# Substitutions in a minibinder against a cyanobacterial HEAT repeat protein

The target is a PBS lyase HEAT domain repeat protein from Cyanophyceae, and the binder was a 64-residue miniprotein.

Target sequence: MTMKMTQKKPIVEQLTTWGKEGNTATIPQVEAFAYDDDERIRAACAVAFGEIIAQKTVNDEVKRAIEHLGVLTRDRAPLVRQCAVTALGKIRSEAVIPSLTQALQDPDLEIVATASAILQHYKTYSASPPQSSPQPLPANTTLKSQSHS

Starting binder: QDDDEFEEFIELLRYMYRSMANDGGYPPDLIEAFRRAFERMKRRVKKAKKKKKKKKKKKKKKRR

A model of the two together, with the target as the first chain:
Amino acid sequence: MTMKMTQKKPIVEQLTTWGKEGNTATIPQVEAFAYDDDERIRAACAVAFGEIIAQKTVNDEVKRAIEHLGVLTRDRAPLVRQCAVTALGKIRSEAVIPSLTQALQDPDLEIVATASAILQHYKTYSASPPQSSPQPLPANTTLKSQSHS
Amino acid sequence: QDDDEFEEFIELLRYMYRSMANDGGYPPDLIEAFRRAFERMKRRVKKAKKKKKKKKKKKKKKRR
Repeated sequence: MTMKMTQKKPIVEQLTTWGKEGNTATIPQVEAFAYDDDERIRAACAVAFGEIIAQKTVNDEVKRAIEHLGVLTRDRAPLVRQCAVTALGKIRSEAVIPSLTQALQDPDLEIVATASAILQHYKTYSASPPQSSPQPLPANTTLKSQSHS
Repeated sequence: QDDDEFEEFIELLRYMYRSMANDGGYPPDLIEAFRRAFERMKRRVKKAKKKKKKKKKKKKKKRR
């Protein structure tokens, strides 16, 4: 397998090919381009990571890609951040939760909305039941201050 | 060609969305959120393409 693609156009095509193949063994090769000067390359890396890890069993290589995606959610380019947040939504794993939670603090409201949608819909990552007890603890305020008016 | 680079990148974004939609393992609300993200990213790329084309026309003044 030959990985000597240093030209810009073949780099995007190569990243797309690695994403389509879905082989976690290529994650180290994708990460070689993840911090390229060109935001299109960085975005293509985020896309490739997402395609490779999509719905996979989490292992060390998948965790590594998730960590890179976490860094890319803080990229200066909104396009890269959006691609990275989207990619983190393609795998059901508690490993993505810290990065998605941090993305809720993003100054870009579109990034926040995407991260929120993923977290809300993926409540079952490793979320405990909110309240399994018959009644929530504050079902009855200790002091029933009614008629405060 | 600059136009080819923009179209190639749009195709990459389209592939990402279609891959998610075709897999069938994702919740419908999540697929919809990704569709919206793809449309926003496509608009940003088209806007950048238009701006670059406009700048190219203005900068057709070759440097002497």

The site was a mostly helical surface. The binder's first helix lay against target R40, A44, V47 and E51, its connecting loop reached target K90 and H121, and its second helix covered target L79, T86 and I118. All structures here were computed, and every effect on binding is a judgment drawn from a predicted interface, with nothing measured.

## The second helix at target I118

The first trial made L30I, at a second-helix leucine that packed on target I118. The predicted binding verdict was unfavorable. Isoleucine still packed on I118, so the contacts did not explain the loss, though branching close to the backbone may suit this helix less well.

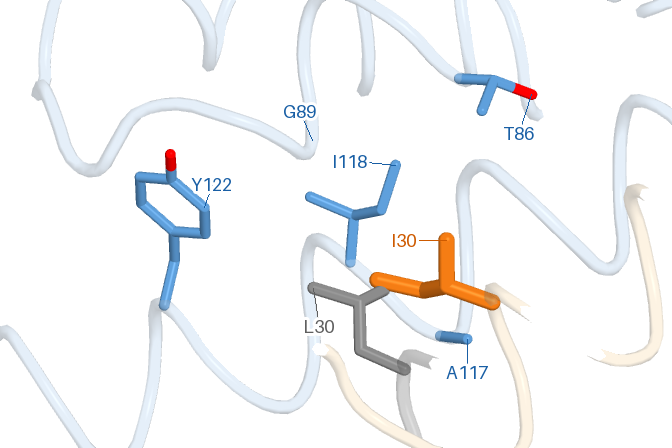
Close-up of L30I near target T86, G89, A117 and I118, with the old side chain gray, the new one orange and target residues blue. Each close-up shows one of several predicted models, with close polar atoms joined by dashes; some don't hold up in repeat predictions, and the text doesn't count them.

## The polar edges of the first helix

E5D shortened a glutamate that packed on target R40 and formed a salt bridge with it. Binding was expected to stay about the same. Aspartate kept the salt bridge, and binder F6 took up the packing on R40, suggesting that either acid could serve. E5 stayed.

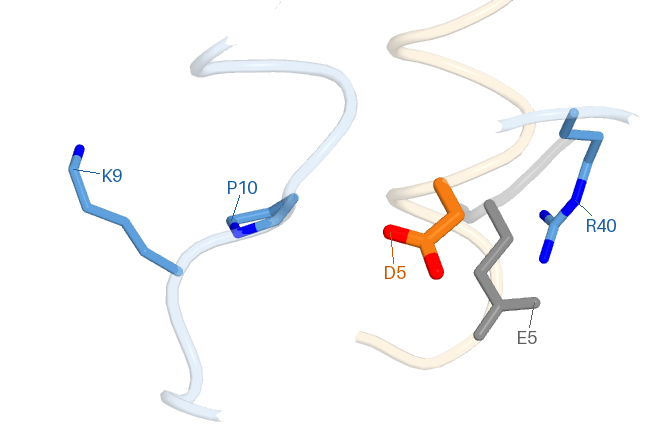
Close-up of E5D with target K9, P10 and R40.

S19R replaced a serine that hydrogen-bonded to target E51. The change seemed to help in the prediction, and it was carried forward. Arginine formed a salt bridge with E51, and that charge pairing probably accounted for the gain. Binder F6, E8 and F9 also picked up packing, while binder Y26 lost its contacts with target Q55 and K90.

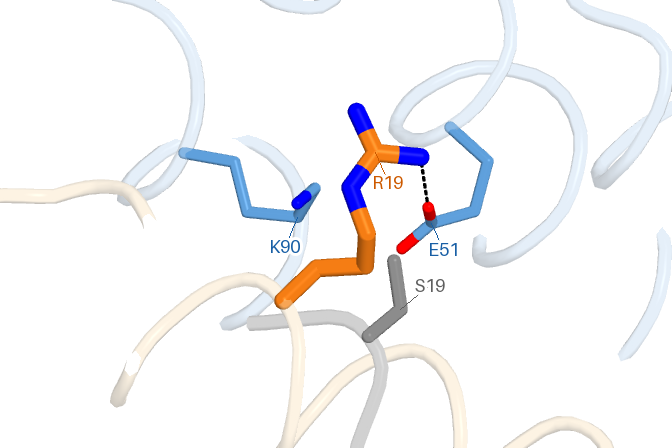
Close-up of S19R with target E51 and K90.

Y15Q exchanged a tyrosine that lay against target K20 and E51. The modelled interaction was disfavored relative to the best design so far. Glutamine only grazed target T16. A broad ring can rest on the carbon stems of charged side chains, which a narrow amide probably could not cover.

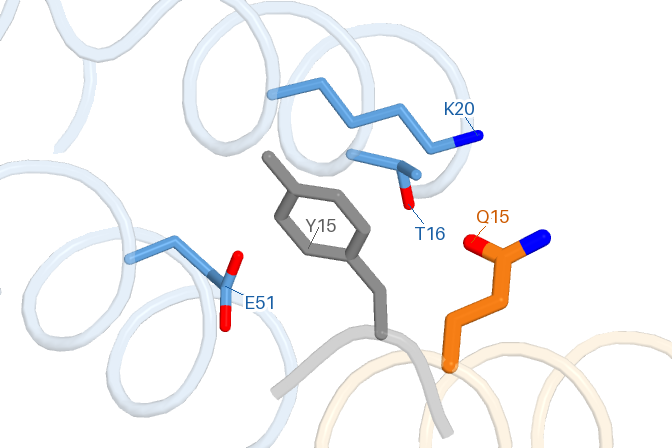
Close-up of Y15Q with target T16, K20 and E51.

## The middle of the second helix

F34L changed a phenylalanine that packed on target T86 and I118. The computed outcome was strongly negative for binding. Leucine made only glancing contact with target T86 and T114, and the binder shifted on the target. The ring's reach was likely needed to span this patch.

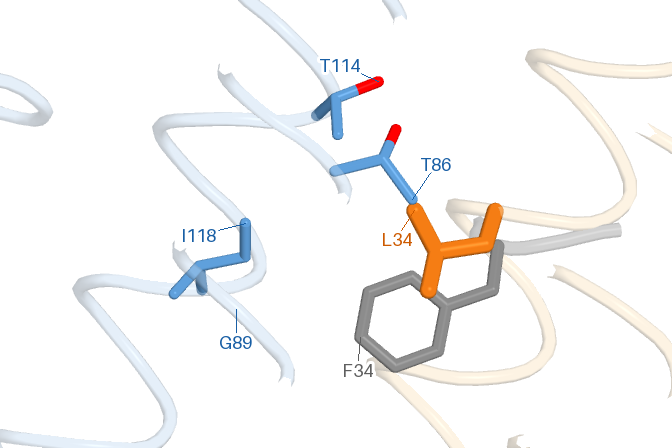
Close-up of F34L with target T86, G89, T114 and I118.

M41L replaced a methionine that lay across target L79, Q82, C83 and T86. The verdict on predicted binding was unfavorable. Leucine kept L79 and Q82 but lost C83 and T86, which suggested that methionine's long, flexible chain reached surface a branched one could not.

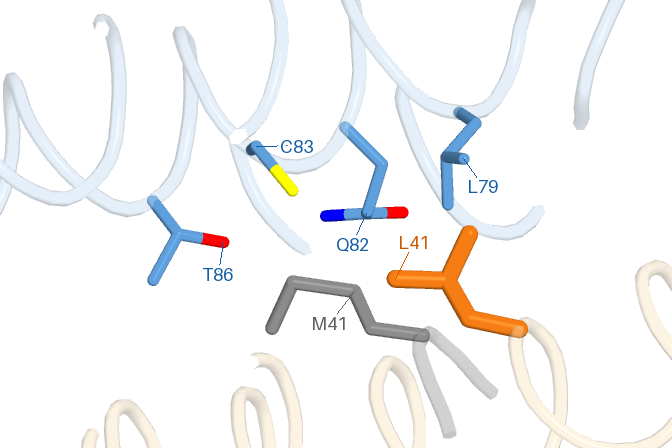
Close-up of M41L with target L79, Q82, C83 and T86.

## The face of the first helix

L12F enlarged a leucine that packed on target T16, A44 and V47. This was predicted to strengthen binding, and it joined S19R in the best design so far. The ring packed on target L15, T16, V47, A48 and E51, apparently filling room between target helices that leucine had left empty.

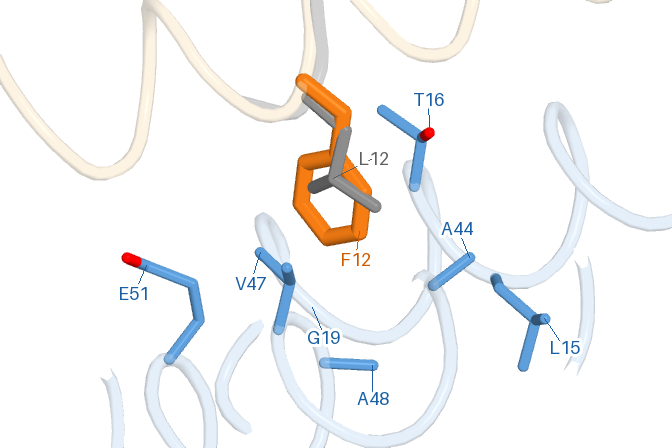
Close-up of L12F with target L15, T16, A44, V47, A48 and E51.

F6E put an acid in place of a phenylalanine that rested on target R40. In the model, the change hurt. Glutamate scarcely reached R40, although binder D2 gained a salt bridge to it. An opposite charge was no guarantee of pairing, and the ring's packing was probably worth more.

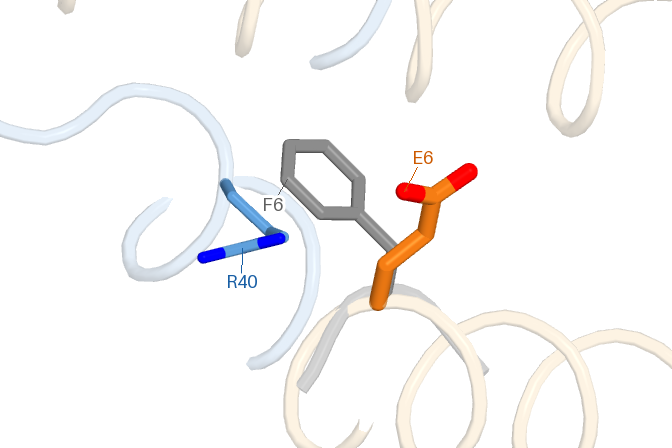
Close-up of F6E with target R40.

Y15N returned to the tyrosine lying on target K20 and E51. The predicted interaction was strongly disfavored. Asparagine held no consistent contact with the target, and binder F12 lost its packing on target L15 and A48. Together with Y15Q, this suggested that the position needed size, with the shorter amide falling further short.

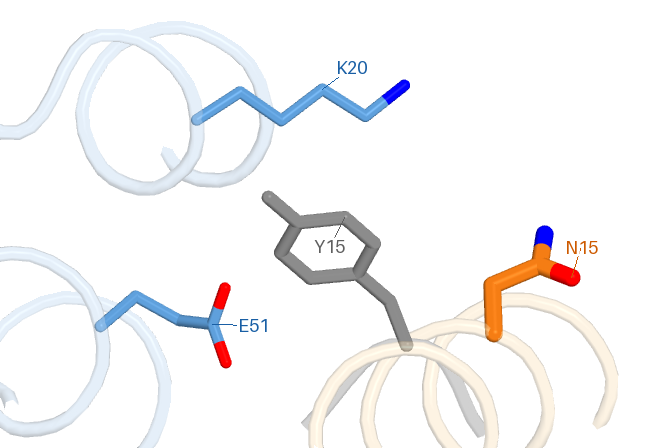
Close-up of Y15N with target K20 and E51.

F9Q changed a phenylalanine seated among target V12, R40, A43, A44 and L79. Against the best design so far, computed binding fell sharply. Glutamine found no stable contact, and the binder adopted a different pose. This largely nonpolar patch probably needed a hydrophobic side chain to hold the helix in place.

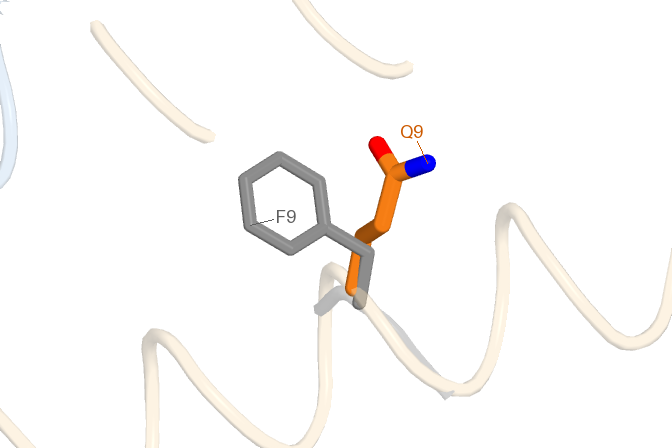
Close-up of F9Q, with the earlier binder overlaid on the variant's pose and no target residues drawn.

L13M altered a leucine that only brushed target V47 and C83. The predicted verdict was strongly unfavorable. The variant could not be placed on the target with confidence. Such light contacts did not explain so large a loss; leucine may have supported the packing between the binder's own helices.

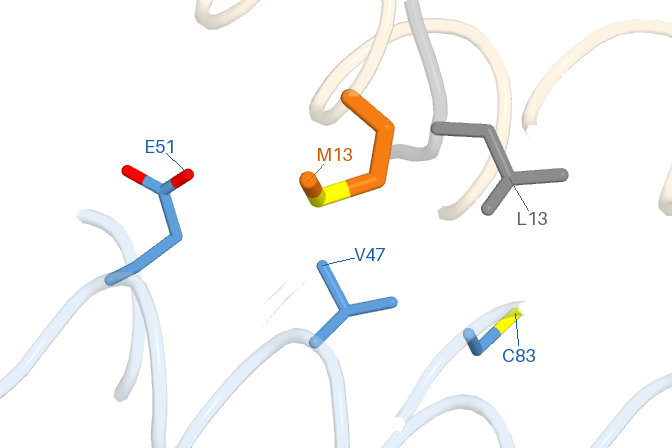
Close-up of L13M overlaid on the earlier design's pose, with target V47, E51 and C83.

## The two ends of the second helix's contact face

L30Q replaced a leucine that by then packed on target A117, I118, H121 and Y125. It was expected to weaken binding greatly. No reliable pose emerged, so new contacts could not be read. A polar amide probably suited this nonpolar and aromatic patch poorly, and the earlier L30I result suggested that shape mattered too.

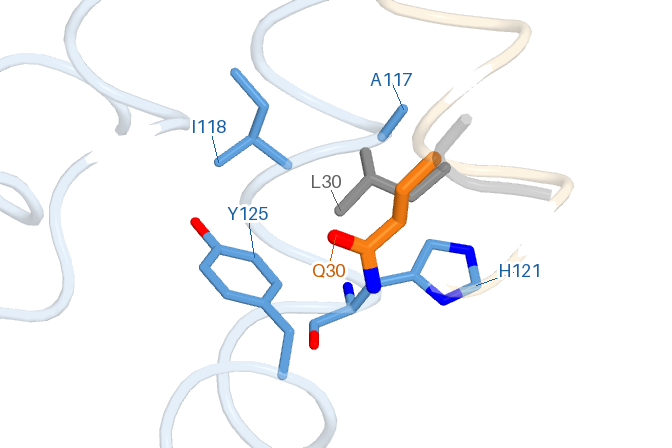
Close-up of L30Q overlaid on the earlier design's pose, with target A117, I118, H121 and Y125.

R44F exchanged an arginine that packed on target P78 and L79 and formed a salt bridge with target D108. The change appeared to help predicted binding, and it was kept alongside S19R/L12F. Phenylalanine retained the packing on P78 and L79, while binder R40 took over the bridge to D108. The ring likely made a better cover for those nonpolar residues without costing the interface its charge pair.

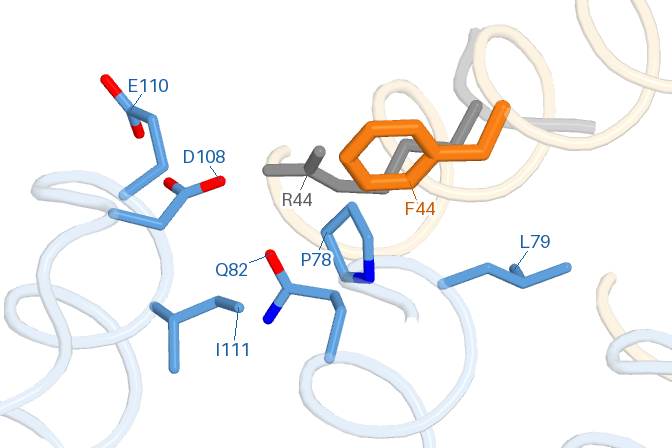
Close-up of R44F with target P78, L79, Q82, D108, E110 and I111.

## The rim and the connecting loop

E5V removed the acid that packed on target P10 and paired with target R40. In the prediction, interaction with the target was disfavored. Valine packed on target K8, K9 and R40 but could form no salt bridge. Since aspartate had been tolerated, the missing negative charge near these basic residues was a plausible cause.

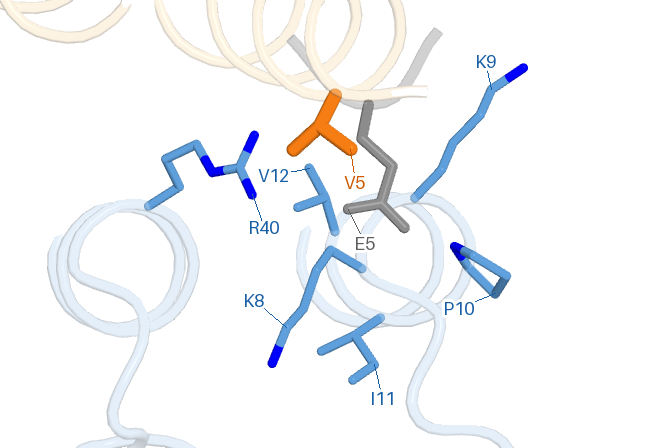
Close-up of E5V with target K8, K9, P10, V12 and R40.

P27N changed a loop proline that packed on target H121. The computed outcome was negative for binding. Asparagine hardly met H121, although the backbone of binder G25 gained a hydrogen bond to it. Binder Y26 lost its hydrogen bond to the backbone of target G89, and binder E5 lost its salt bridge. Proline probably supplied both a packing surface and a stiffer loop.

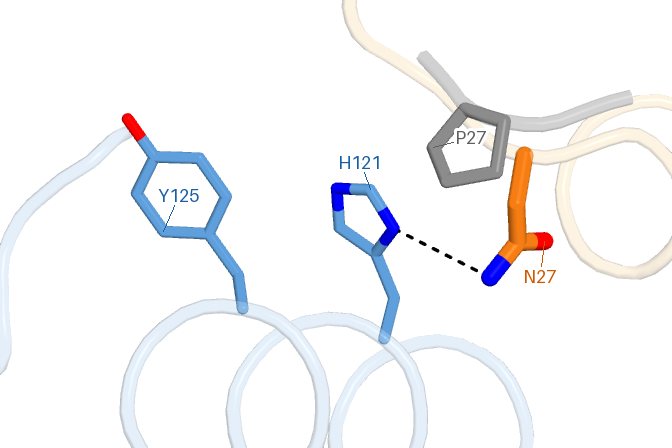
Close-up of P27N with target H121 and Y125.

## The first helix at target V47

F12Q replaced the ring that lay among target L15, T16, A44, V47, A48 and E51. The modelled verdict was strongly unfavorable. Glutamine hydrogen-bonded to T16 and the backbone of A44 and kept some packing, but it lost L15, A48 and E51, and the pose shifted. The hydrogen bonds apparently could not replace nonpolar bulk, consistent with the earlier gain from leucine to phenylalanine.

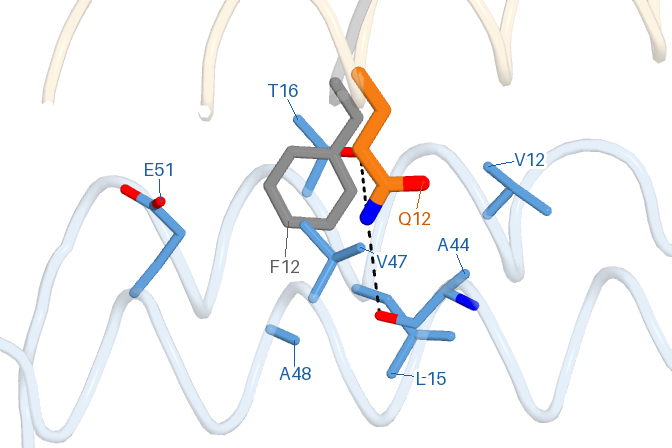
Close-up of F12Q with target V12, L15, T16, A44, V47, A48 and E51.

## Around target R40

K52R changed a second-helix lysine that sat close to the like charge of target R40. It was predicted to leave binding about unchanged. Arginine gained a salt bridge with target D38 but remained near R40, so the new pairing may have counted for little at this edge. K52 was retained.

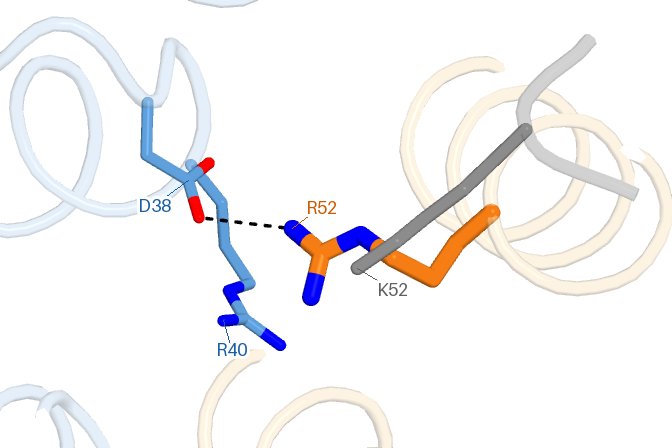
Close-up of K52R with target D38 and R40.

F9L trimmed the phenylalanine that packed on target V12, R40, A43, A44 and L79. The change seemed to help modelled binding, and it was carried forward. Leucine kept R40, A43 and A44. Binder D2 gained a salt bridge and a backbone hydrogen bond to target R40, while binder E5 gave up its salt bridge and hydrogen-bonded to the backbone of target I11. Read with F9Q, this suggested that the position needed hydrophobicity but no ring, and that the smaller side chain let the start of the helix settle better.

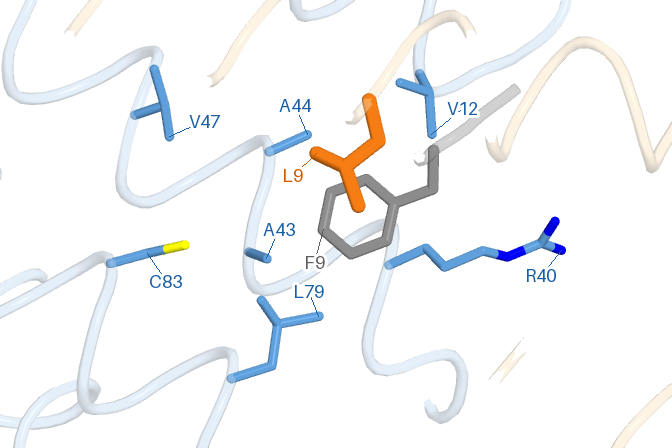
Close-up of F9L with target V12, R40, A43, A44, V47 and L79.

K52R was tried again with F9L in place, the lysine still lying near target R40. Predicted binding was essentially unaffected. Arginine kept the same like-charge proximity and this time made no bridge to target D38, which suggested that the earlier pairing had been incidental. K52 stayed.

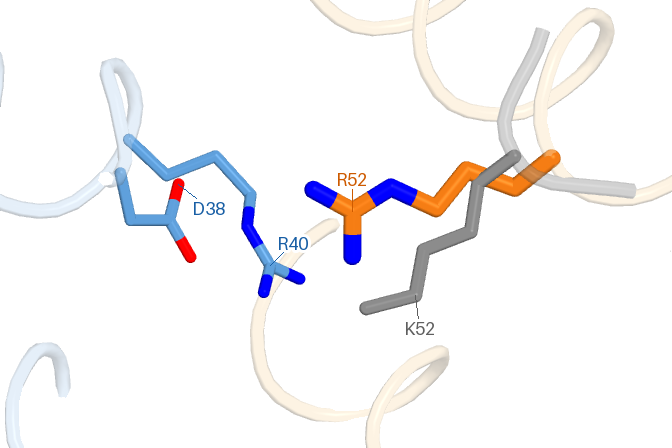
Close-up of K52R in the F9L background, with target D38 and R40.

## The resulting design

The best design overall carried F9L/L12F/S19R/R44F. Its predicted binding was far better than that of the start, and its interface was modelled with confidence.

Final binder: QDDDEFEELIEFLRYMYRRMANDGGYPPDLIEAFRRAFERMKRFVKKAKKKKKKKKKKKKKKRR

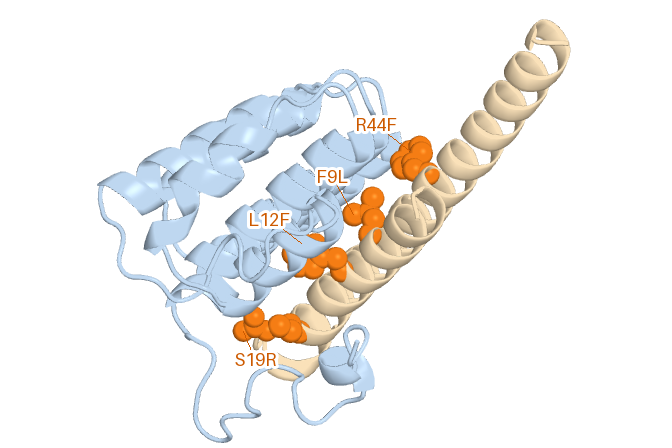
The whole final complex, with the target pale blue, the binder pale orange and the side chains that differ from the start as orange spheres.

## What this target wants from a binder

The predictions favored nonpolar side chains fitted to each patch. On the binder's first helix, that meant leucine at 9 against target A43 and A44, and phenylalanine at 12 against target L15, V47 and A48. On the second, it meant leucine at 30 and phenylalanine at 34 around target I118, methionine at 41 reaching target C83 and T86, and phenylalanine at 44 over target P78 and L79. Binder L13 and P27 were best left in place.

At the edges, the models favored binder F6 on target R40, binder Y15 on target K20 and E51, and an arginine at 19 to pair with E51. Position 5 did best with an acid, although in the final design it was binder D2 that paired with target R40. Lysine and arginine were interchangeable at 52.

The predictions argued most strongly against polar amides at binder positions 9, 12, 15 and 30, leucine at 34 and methionine at 13. They also disfavored isoleucine at 30, leucine at 41 and an acid at 6. New hydrogen bonds or salt bridges did not make up for lost packing at 6 or 12.